# Antibody substitutions against a Streptomyces CdiI domain protein

The target is a CdiI immunity protein domain-containing protein from Streptomyces.

Target sequence: MARIEHFRNFFRVHLDLERGYENTGELRPTLLSFSDSYVKLIREGFEQIMADDAFGPDEYERLTDIEFPDRETLHTYLRDMYDYLFNGAPEQPMPPGY

Starting antibody Fv, numbered sequentially along each chain: VH: QVQLVQSGAEVKKPGASVKVSCKASGYTFKVQFINWVRQAPGQGLEWMGWILPSAGLSDYAQKVQGRVTMTADTSTSTAYMDLRSLRSDDTAVYYCAREDLSIFIFGMHVWGQGTTVTVSS VL: DIVMTQTPLSLSVTPGQPASISCKSSQSLLSNGDYTYLYWYLQKPGQPPQLLIYEVSNRFSGVPDRFSGSGSGTDFTLKISRVEAEDVGIYYCMQDIEDPATFGQGTKVEIK

Backbone model:
């Protein structure tokens, strides 16, 4: 359905290898330029996947083309990204190899 | 484990309203869509709409638009479907079904036991 | 609304034999993100529906490996490699690429 696909597409469009990290610091302003309901959906989706033991490096790579070495490294990165996007952390985290 | 427990069977007359409840219990809170799906006797499944309680968002199937309101009480983990101006063709089993907000789009993977609503004069 | 058409509508199978159910959608279920939002549900007698297959071919947790899904675009198939007594019920395909989500008419599978 279109509503849940929007959350998946956030990763495909905004966090992929080619686009997500070329202009660091612009991701948060870009996200917050969307509607409040979209921003809330993305925030809540992040909270879900950070708590989801089934979400791992293989699925993240399929969406973003970015390889993580293990689940722990990926989930640490996701928590740091959440803090950047939603909790005022000043700098956008970078994935491995950047 | 998440379970969805629905309210009991209802018998109504045409023109009345029915409010079916769907209480979530079990494991850890997740951001979830609660879908409502009905099944007339001997017929297939018909999607009626969804609610995302955490964001207060909902959408309804055109066929029931204007007659249905889907709400939720997050403090009790209970979703509600209120169908008004009942007609005989609203006779069906009404199911609530949970869909999690996830990268894995599993669809409706947890279903309530169903609530039979009979509309007869 | 996307129309989902299942064939056959009824299927009588000798235990241990394969079964195949076709589902066709009135428009493509492939998203711009290269995902296909086609789902299969089983409703056993007297029970609510249960999820079998998500996104065309992925078995949901606890679903036996004798169930498999395939297809693309508008044409999809559910196969049961060896039908067992517990597989009796009505099978529904569903699209979830857009609201309203819509189901096929159902395929009743029986043991003969």
């Amino acid at each position: 359905m279109a509503r849940i696909e929007h959350f998946r597409n956030f990763f495909r469009v905004h966090l992929d290898l080619e686009r997500g990290y070329e202009n660091t610091g612009e991701l948060r302003p870009t996200l917050l330029s969307f509607s409040d309901s979209y921003v809330k959906l993305i925030r809540e989706g992040f909270e879900q996947i950070m708590a989801d033991d089934a979400f791992g490096p293989d699925e993240y790579e399929r969406l973003t083309d970015i390889e993580f070495p293990d689940r722990e490294t990926l989930h640490t990165y996701l928590r740091d990204m959440y803090d950047y996007l939603f909790n005022g952390a000043p700098e956008q985290p970078m994935p491995p190899g950047y | 484990q998440v379970q969805l427990v629905q309210s009991g069977a209802e018998v109504k007359k045409p023109g009345a309203s029915v409010k079916v409840s769907c209480k979530a219990s079990g494991y850890t809170f997740k951001v979830q869509f609660i879908n409502w799906v009905r099944q007339a006797p001997g017929q297939g499944l018909e999607w009626m709409g969804w609610i995302l309680p955490s964001a207060g968002l909902s959408d309804y199937a055109q066929k029931v638009q204007g007659r249905v309101t889907m709400t939720a009480d997050t403090s009790t983990s209970t979703a509600y479907m209120d169908l008004r101006s009942l007609r005989s063709d609203d006779t069906a089993v009404y199911y609530c079904a949970r869909e999690d907000l996830s990268i894995f789009i599993f669809g409706m993977h947890v279903w309530g036991q169903g609530t039979t609503v009979t509309v007869s004069s | 609304d996307i129309v989902m058409t299942q064939t056959p509508l009824s299927l009588s199978v000798t235990p241990g034999q394969p079964a195949s159910i076709s589902c066709k959608s009135s428009q493509s279920l492939l998203s711009n993100g290269d995902y296909t939002y086609l789902y299969w549900y089983l409703q056993k007698p007297g029970q609510p529906p249960q999820l079998l297959i998500y996104e065309v071919s992925n078995r949901f947790s606890g679903v036996p490996d004798r169930f498999s899904g395939s297809g693309s675009g508008t044409d999809f198939t559910l196969k049961i490699s060896r039908v067992e007594a517990e597989d009796v019920g009505i099978y529904y395909c569903m699209q979830d690429i857009e609201d309203p989500a819509t189901f096929g008419q159902g395929t009743k599978v029986e043991i003969k």

All structures and effects of substitutions described here are computational predictions, not measurements.

## Step 1

How does the starting design respond to heavy-chain W50S + heavy-chain L101V + light-chain D96L?

Result: It ranks about the same, so the start remains the working design. Heavy-chain Ser50 replaces packing against target Arg3 with a hydrogen bond. The shorter heavy-chain Val101 only grazes target Phe7 and Leu41, while light-chain Leu96 just reaches target Ile4. Gains and losses may cancel.

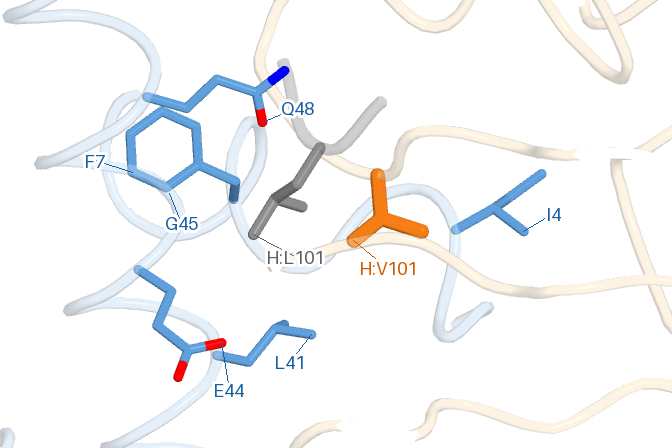
Heavy-chain L101V near target Phe7, Leu41 and Gln48, with the old side chain gray, the new one orange and target residues blue. The close-ups each come from a single predicted structure, whose polar contacts are dashed; the description keeps to bonds found in a majority of the models.

## Step 2

What does heavy-chain F104T do alone?

Result: Predicted binding is essentially unchanged, and phenylalanine stays. Its ring in CDR-H3 rests against target Ala54, Phe55 and Glu59, whereas threonine makes no lasting contact. That packing apparently contributes little.

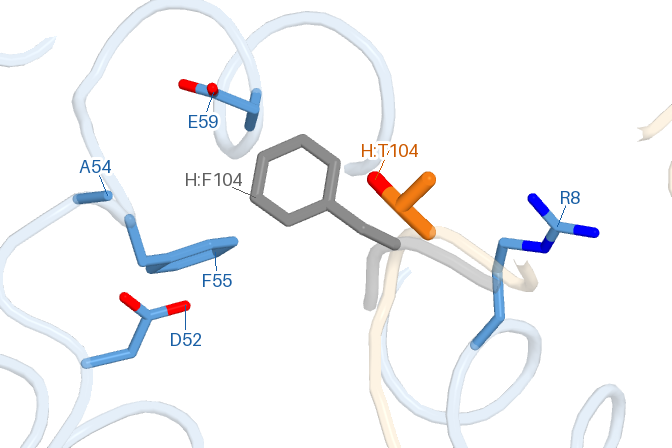
Heavy-chain F104T beside target Ala54, Phe55 and Glu59.

## Step 3

How does heavy-chain S54N + A55I + D100A fare?

Result: It ranks worse and is set aside. In the working design's CDR-H2, Ser54 hydrogen-bonds to target Lys40 and Glu44, and Ala55 lies against that lysine. Larger side chains might crowd this spot, but the variant cannot be placed reliably, so the cause is uncertain.

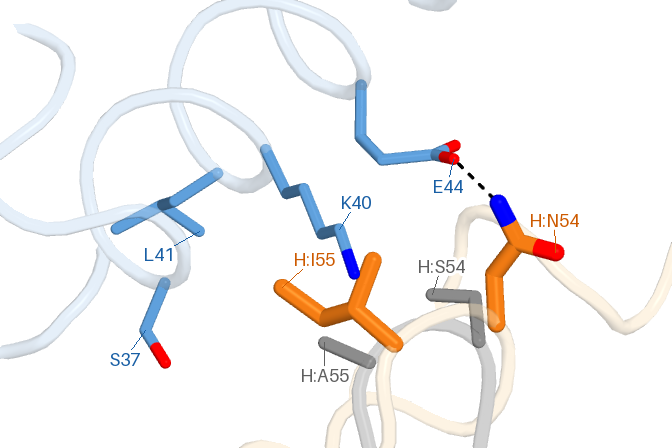
Heavy-chain S54N + A55I near target Lys40 and Glu44.

## Step 4

What follows from heavy-chain I103L + light-chain S31Y + light-chain A101Y?

Result: The ranking holds about level, and nothing is kept. Heavy-chain Leu103 occupies much the same hydrophobic patch as isoleucine. Light-chain Tyr31 meets target Met1 and Glu5, and light-chain Tyr101 hydrogen-bonds to target Arg3. Heavy-chain packing lost at target Ile4 and Gly45 may offset these additions.

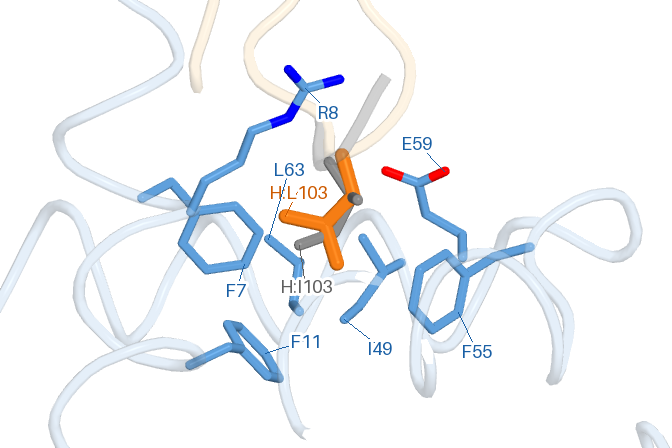
Heavy-chain I103L among target Phe7, Phe11, Phe55 and Leu63.

## Step 5

What is the effect of heavy-chain F33E + heavy-chain L101Q + light-chain S31N?

Result: The combination is predicted to impair binding and is dropped. Heavy-chain Phe33 normally covers target Arg3 and Ile4, heavy-chain Leu101 meets target Phe7 and Leu41, and light-chain Ser31 hydrogen-bonds to target Glu5. Polar replacements may suit the hydrophobic surfaces poorly, though no dependable complex emerges to show it.

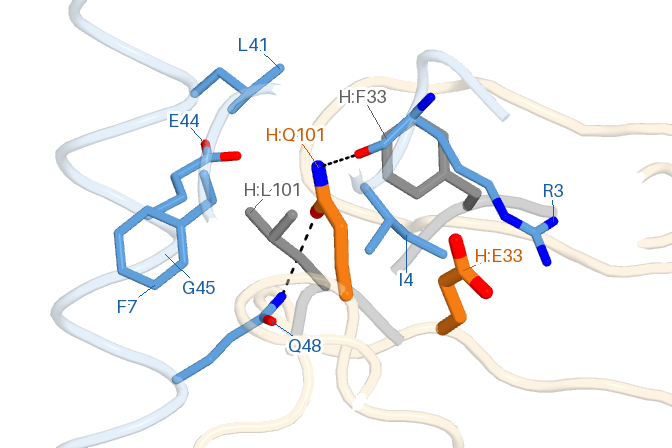
Heavy-chain F33E + L101Q near target Arg3, Ile4, Phe7 and Leu41.

## Step 6

How does heavy-chain F106T compare with the working design?

Result: It ranks better and is carried forward. Phenylalanine at this CDR-H3 position has no consistent target contact, but threonine settles against target Ile4. Light-chain Tyr37 also reaches that isoleucine, as heavy-chain Phe33, Glu99 and Ile105 leave it, and heavy-chain Ile103 gains target Ile49. The smaller residue may let the loop seat more comfortably.

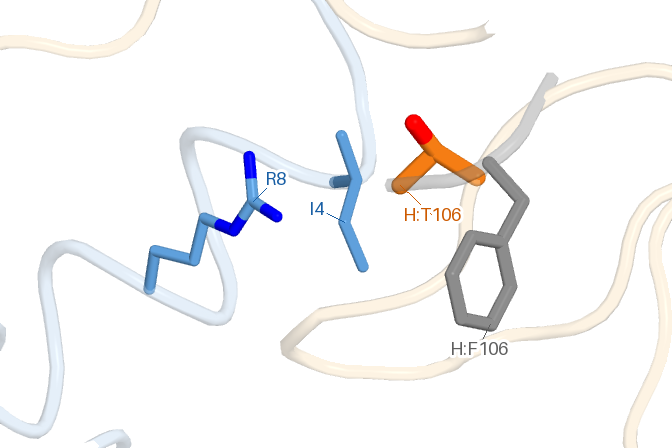
Heavy-chain F106T beside target Ile4 and Arg8.

## Step 7

What happens with heavy-chain D100T + light-chain Y37K + light-chain I97V?

Result: The variant ranks far worse and is discarded. Light-chain Tyr37 had been packing against target Ile4 and hydrogen-bonding to target Glu5 and Arg8. Lysine removes the ring and could bring positive charge near that arginine. This is plausible but unconfirmed, since the variant's placement is uncertain.

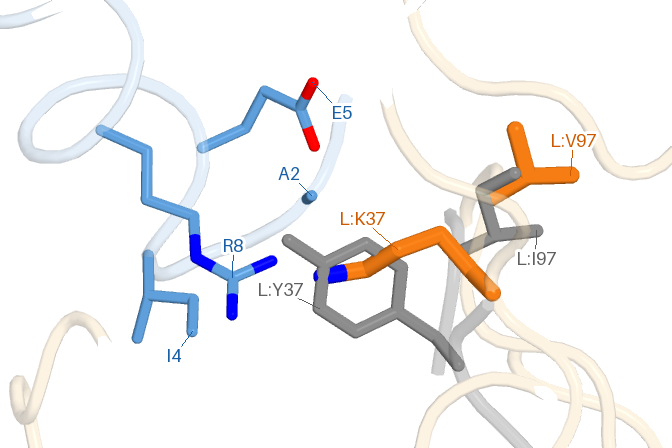
Light-chain Y37K + I97V near target Ala2, Ile4, Glu5 and Arg8.

## Step 8

Where does heavy-chain N35Y + light-chain Y35H + light-chain E55Y rank?

Result: Far worse, so the working design stands. Light-chain Glu55 had formed a salt bridge with target Arg8, while light-chain Tyr35 lay against target Arg8, Arg62 and Leu63. Disturbing the arginine's partners may be costly, but there is no trustworthy arrangement to inspect.

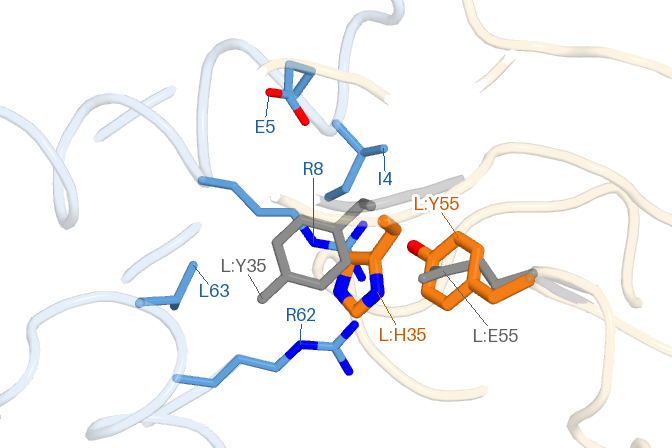
Light-chain Y35H + E55Y, overlaid on the earlier design's pose, near target Arg8, Arg62 and Leu63.

## Step 9

What does heavy-chain V31K + L57S + D100S do?

Result: It is predicted to impair binding and is not kept. Lys31 in CDR-H1 exchanges valine's packing against target Glu44 for a salt bridge with target Glu47. The serines give up contact with target Ser37 and a faint touch on target Gln48. The new charge pair apparently does not compensate.

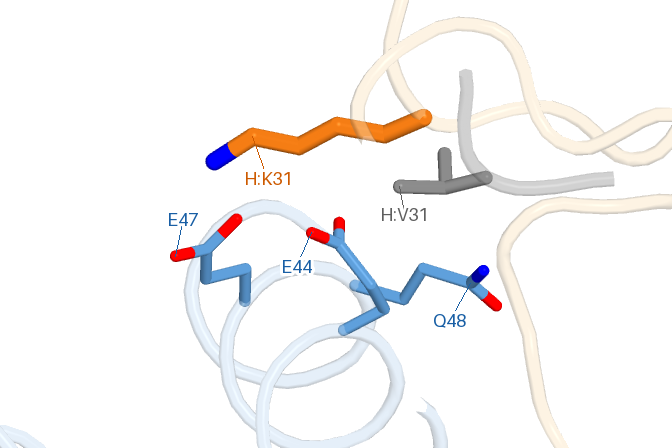
Heavy-chain V31K beside target Glu44, Glu47 and Gln48.

## Step 10

How does heavy-chain L52W + heavy-chain I103L + light-chain S31W fare?

Result: This set is predicted to improve binding and joins the working design. Where leucine only brushed the target, heavy-chain Trp52 covers target Ser37, Lys40 and Leu41 and hydrogen-bonds to target Glu44. Light-chain Trp31 reaches target Met1, and light-chain Asp34 gains a salt bridge with target Arg12. Heavy-chain Leu103 largely preserves isoleucine's contacts. The large rings plausibly fill unused space, although no substitution is tested alone.

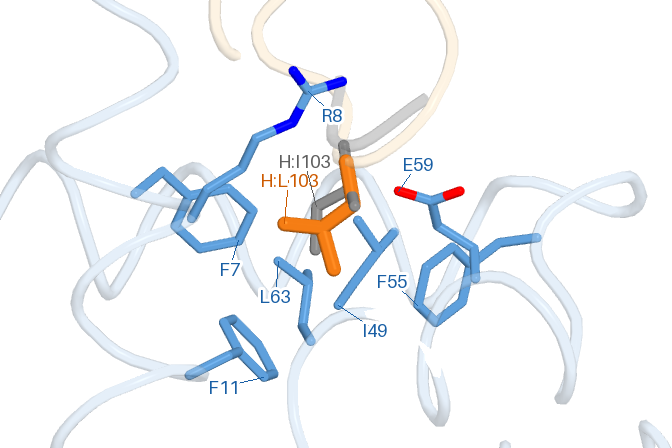
Heavy-chain I103L among target Phe7, Arg8, Ile49 and Phe55.

## Step 11

What follows from heavy-chain F29I + heavy-chain F104W + light-chain D34N?

Result: The design ranks worse and is set aside. Neutral light-chain Asn34 loses aspartate's salt bridges with target Arg12 and Arg62, a likely cost. However, heavy-chain Ile29 also loses contact with target Gln48, and heavy-chain Trp104 with target Ala54.

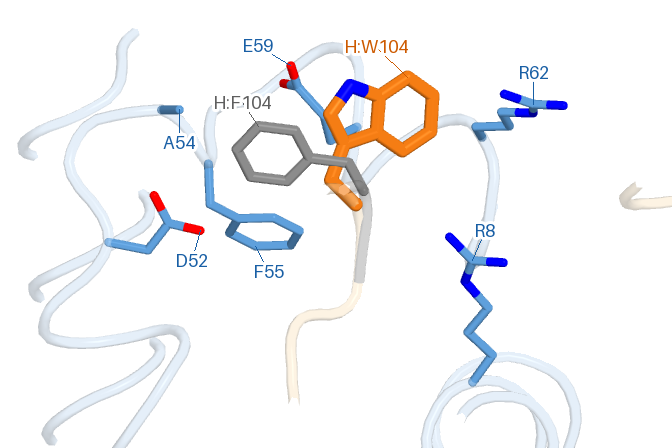
Heavy-chain F104W near target Ala54, Phe55 and Glu59.

## Step 12

What is the effect of light-chain I97F alone?

Result: It is predicted to impair binding, so isoleucine stays. Backbone hydrogen bonds from this CDR-L3 position to target Met1 and Ala2 disappear, as does light-chain Tyr37's packing against target Glu5. The bulkier side chain may shift the loop away from the target's N-terminus.

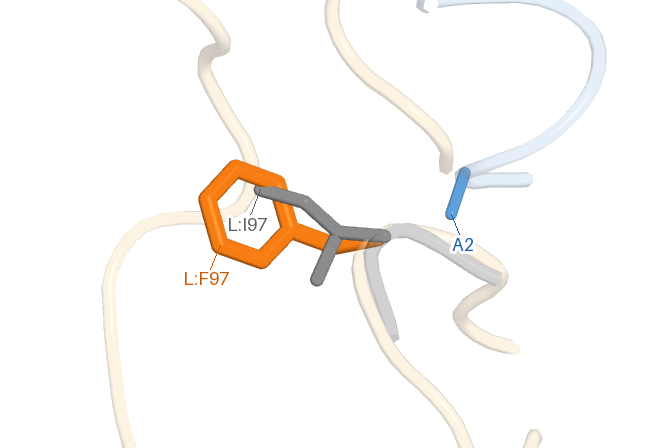
Light-chain I97F beside target Ala2.

## Step 13

How does heavy-chain N35D + heavy-chain S54Y + light-chain Y35W compare?

Result: It ranks far worse and is dropped. The replaced heavy-chain residues had hydrogen-bonded to target Arg3 and Glu44, and light-chain Tyr35 had fitted against target Arg8, Arg62 and Leu63. Larger rings may not fit, but the modelled complex is too uncertain to assign a cause.

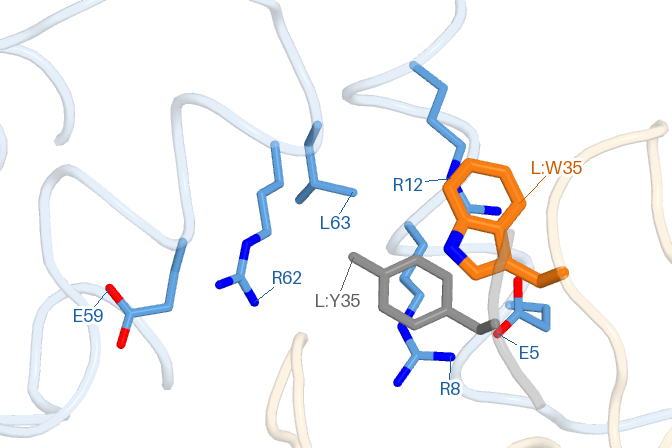
Light-chain Y35W near target Arg8, Arg62 and Leu63.

## Step 14

What happens with light-chain D99N?

Result: The ranking scarcely moves, and aspartate is retained. Asparagine loses the salt bridge with target Arg3, but nearby light-chain Asp96 forms one instead. These CDR-L3 acids seem able to cover for each other.

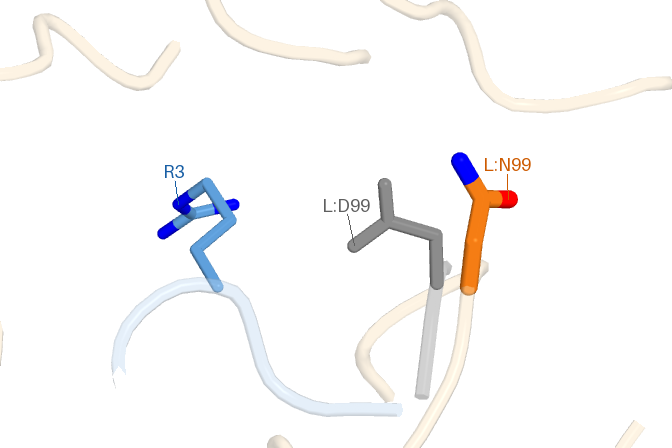
Light-chain D99N beside target Arg3.

## Step 15

Where does heavy-chain F29S + V31I + L101F rank?

Result: Far worse, and none of it is kept. Heavy-chain Phe101 spreads onto target Phe7, Gly45 and Gln48, but heavy-chain Leu103 loses target Phe11, and heavy-chain Ser29 only skims target Gln48. The ring may displace its neighbors, though the contacts do not explain so large a drop.

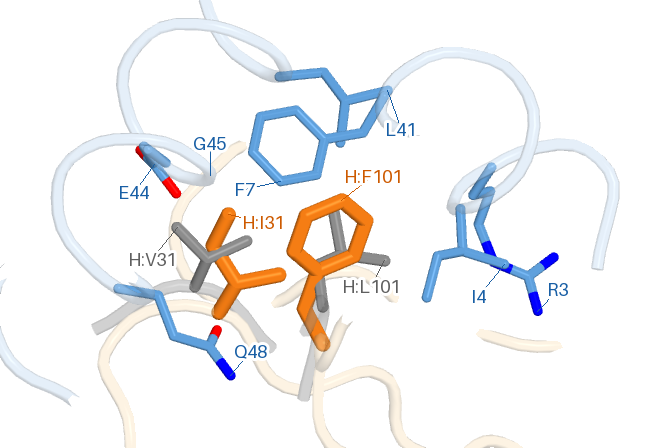
Heavy-chain V31I + L101F near target Phe7, Leu41, Glu44 and Gln48.

## Step 16

What does heavy-chain F104R + light-chain Y37W + light-chain D99T do?

Result: It is predicted to impair binding greatly and is discarded, with no reliable placement on the target. Earlier steps tolerate losing heavy-chain Phe104's packing or light-chain Asp99's salt bridge. Suspicion therefore falls on the added arginine or on replacing light-chain Tyr37, which hydrogen-bonds to target Glu5 and Arg8.

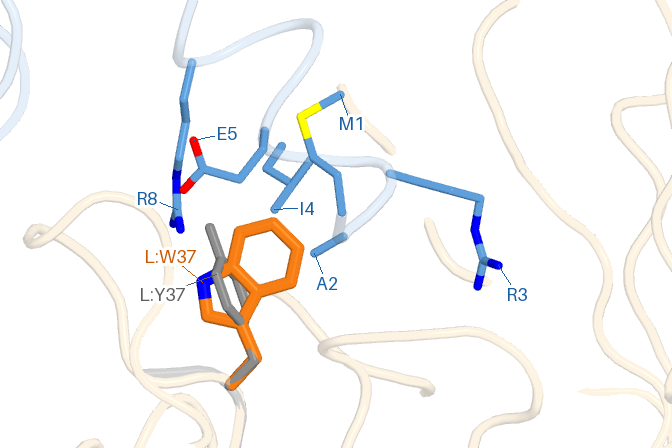
Light-chain Y37W, overlaid on the earlier design's pose, near target Ile4, Glu5 and Arg8.

## Step 17

How does heavy-chain F104W + light-chain W31Y + light-chain Y37W fare?

Result: It ranks far worse, leaving the working design unchanged. Light-chain Trp37 lacks tyrosine's hydroxyl and loses the hydrogen bonds to target Glu5 and Arg8. Light-chain Tyr31 no longer reaches target Met1, and heavy-chain Trp104 retains only target Glu59. Every variant replacing light-chain Tyr37 falls sharply, suggesting that it matters, although other substitutions always accompany the change.

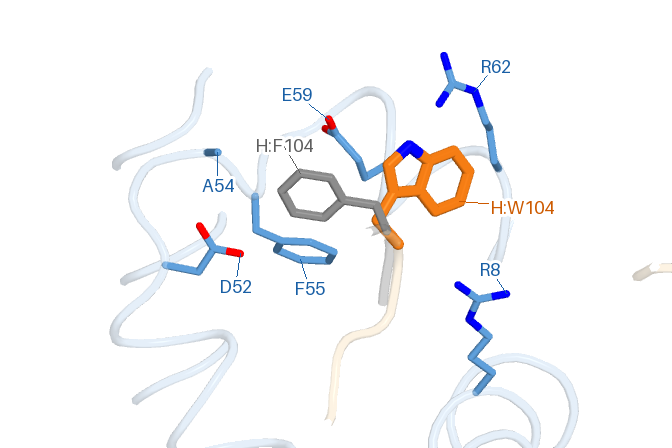
Heavy-chain F104W beside target Ala54, Phe55 and Glu59.

## Step 18

What follows from heavy-chain W52Y + heavy-chain L103F + light-chain E98F?

Result: The combination ranks far better and becomes the working design. Heavy-chain Phe103 sets a ring among target Phe7, Ile49, Phe55 and Leu63, keeping the backbone hydrogen bond to target Arg8. Heavy-chain Tyr52 covers less than tryptophan but still hydrogen-bonds to target Glu44, while heavy-chain Ala55 gains a backbone bond to target Ser37. Light-chain Phe98, like the glutamate before it, only grazes target Met1. A better aromatic fit may contribute, but other hydrogen bonds vanish, and the contacts single out no cause.

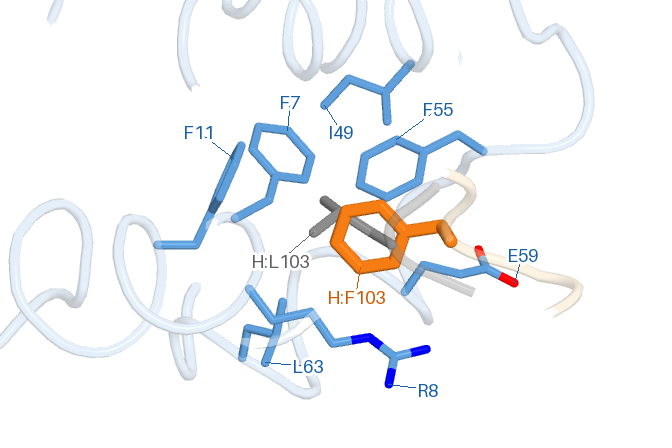
Heavy-chain L103F among target Phe7, Ile49, Phe55 and Leu63.

## What this target wants from a binder

The best design comes from step 18. It ranks far better than the start, has a confidently predicted interface, and carries heavy-chain L52Y + I103F + F106T and light-chain S31W + E98F.

Final sequence: VH: QVQLVQSGAEVKKPGASVKVSCKASGYTFKVQFINWVRQAPGQGLEWMGWIYPSAGLSDYAQKVQGRVTMTADTSTSTAYMDLRSLRSDDTAVYYCAREDLSFFITGMHVWGQGTTVTVSS VL: DIVMTQTPLSLSVTPGQPASISCKSSQSLLWNGDYTYLYWYLQKPGQPPQLLIYEVSNRFSGVPDRFSGSGSGTDFTLKISRVEAEDVGIYYCMQDIFDPATFGQGTKVEIK

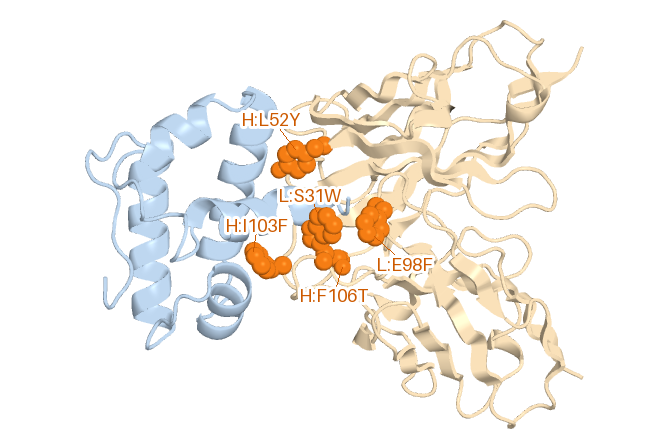
The final complex, with the target pale blue, the binder pale orange and side chains that differ from the start as orange spheres.

On the heavy chain, the predictions favor a hydrophobic residue at 103, phenylalanine in the best design, against target Phe7, Ile49, Phe55 and Leu63. They also favor an aromatic hydrogen-bond donor at 52, facing target Leu41 and Glu44, and compact threonine at 106 beside target Ile4. Only the threonine's benefit is shown in isolation.

On the light chain, the favored designs place tryptophan at 31 against target Met1 and Glu5, and keep Tyr35, Tyr37 and Glu55 around the target's Arg8. Acids also meet other arginines: light-chain Asp34 pairs with target Arg12, and heavy-chain Glu99 and a CDR-L3 aspartate pair with target Arg3.

The predictions argue against phenylalanine at light-chain 97. Less directly, they discourage replacing light-chain Tyr35 or Tyr37, neutralizing light-chain Asp34, enlarging heavy-chain Ser54, or putting glutamine or phenylalanine at heavy-chain 101. Extra contact alone does not ensure better predicted binding, so added bulk should preserve the surrounding fit.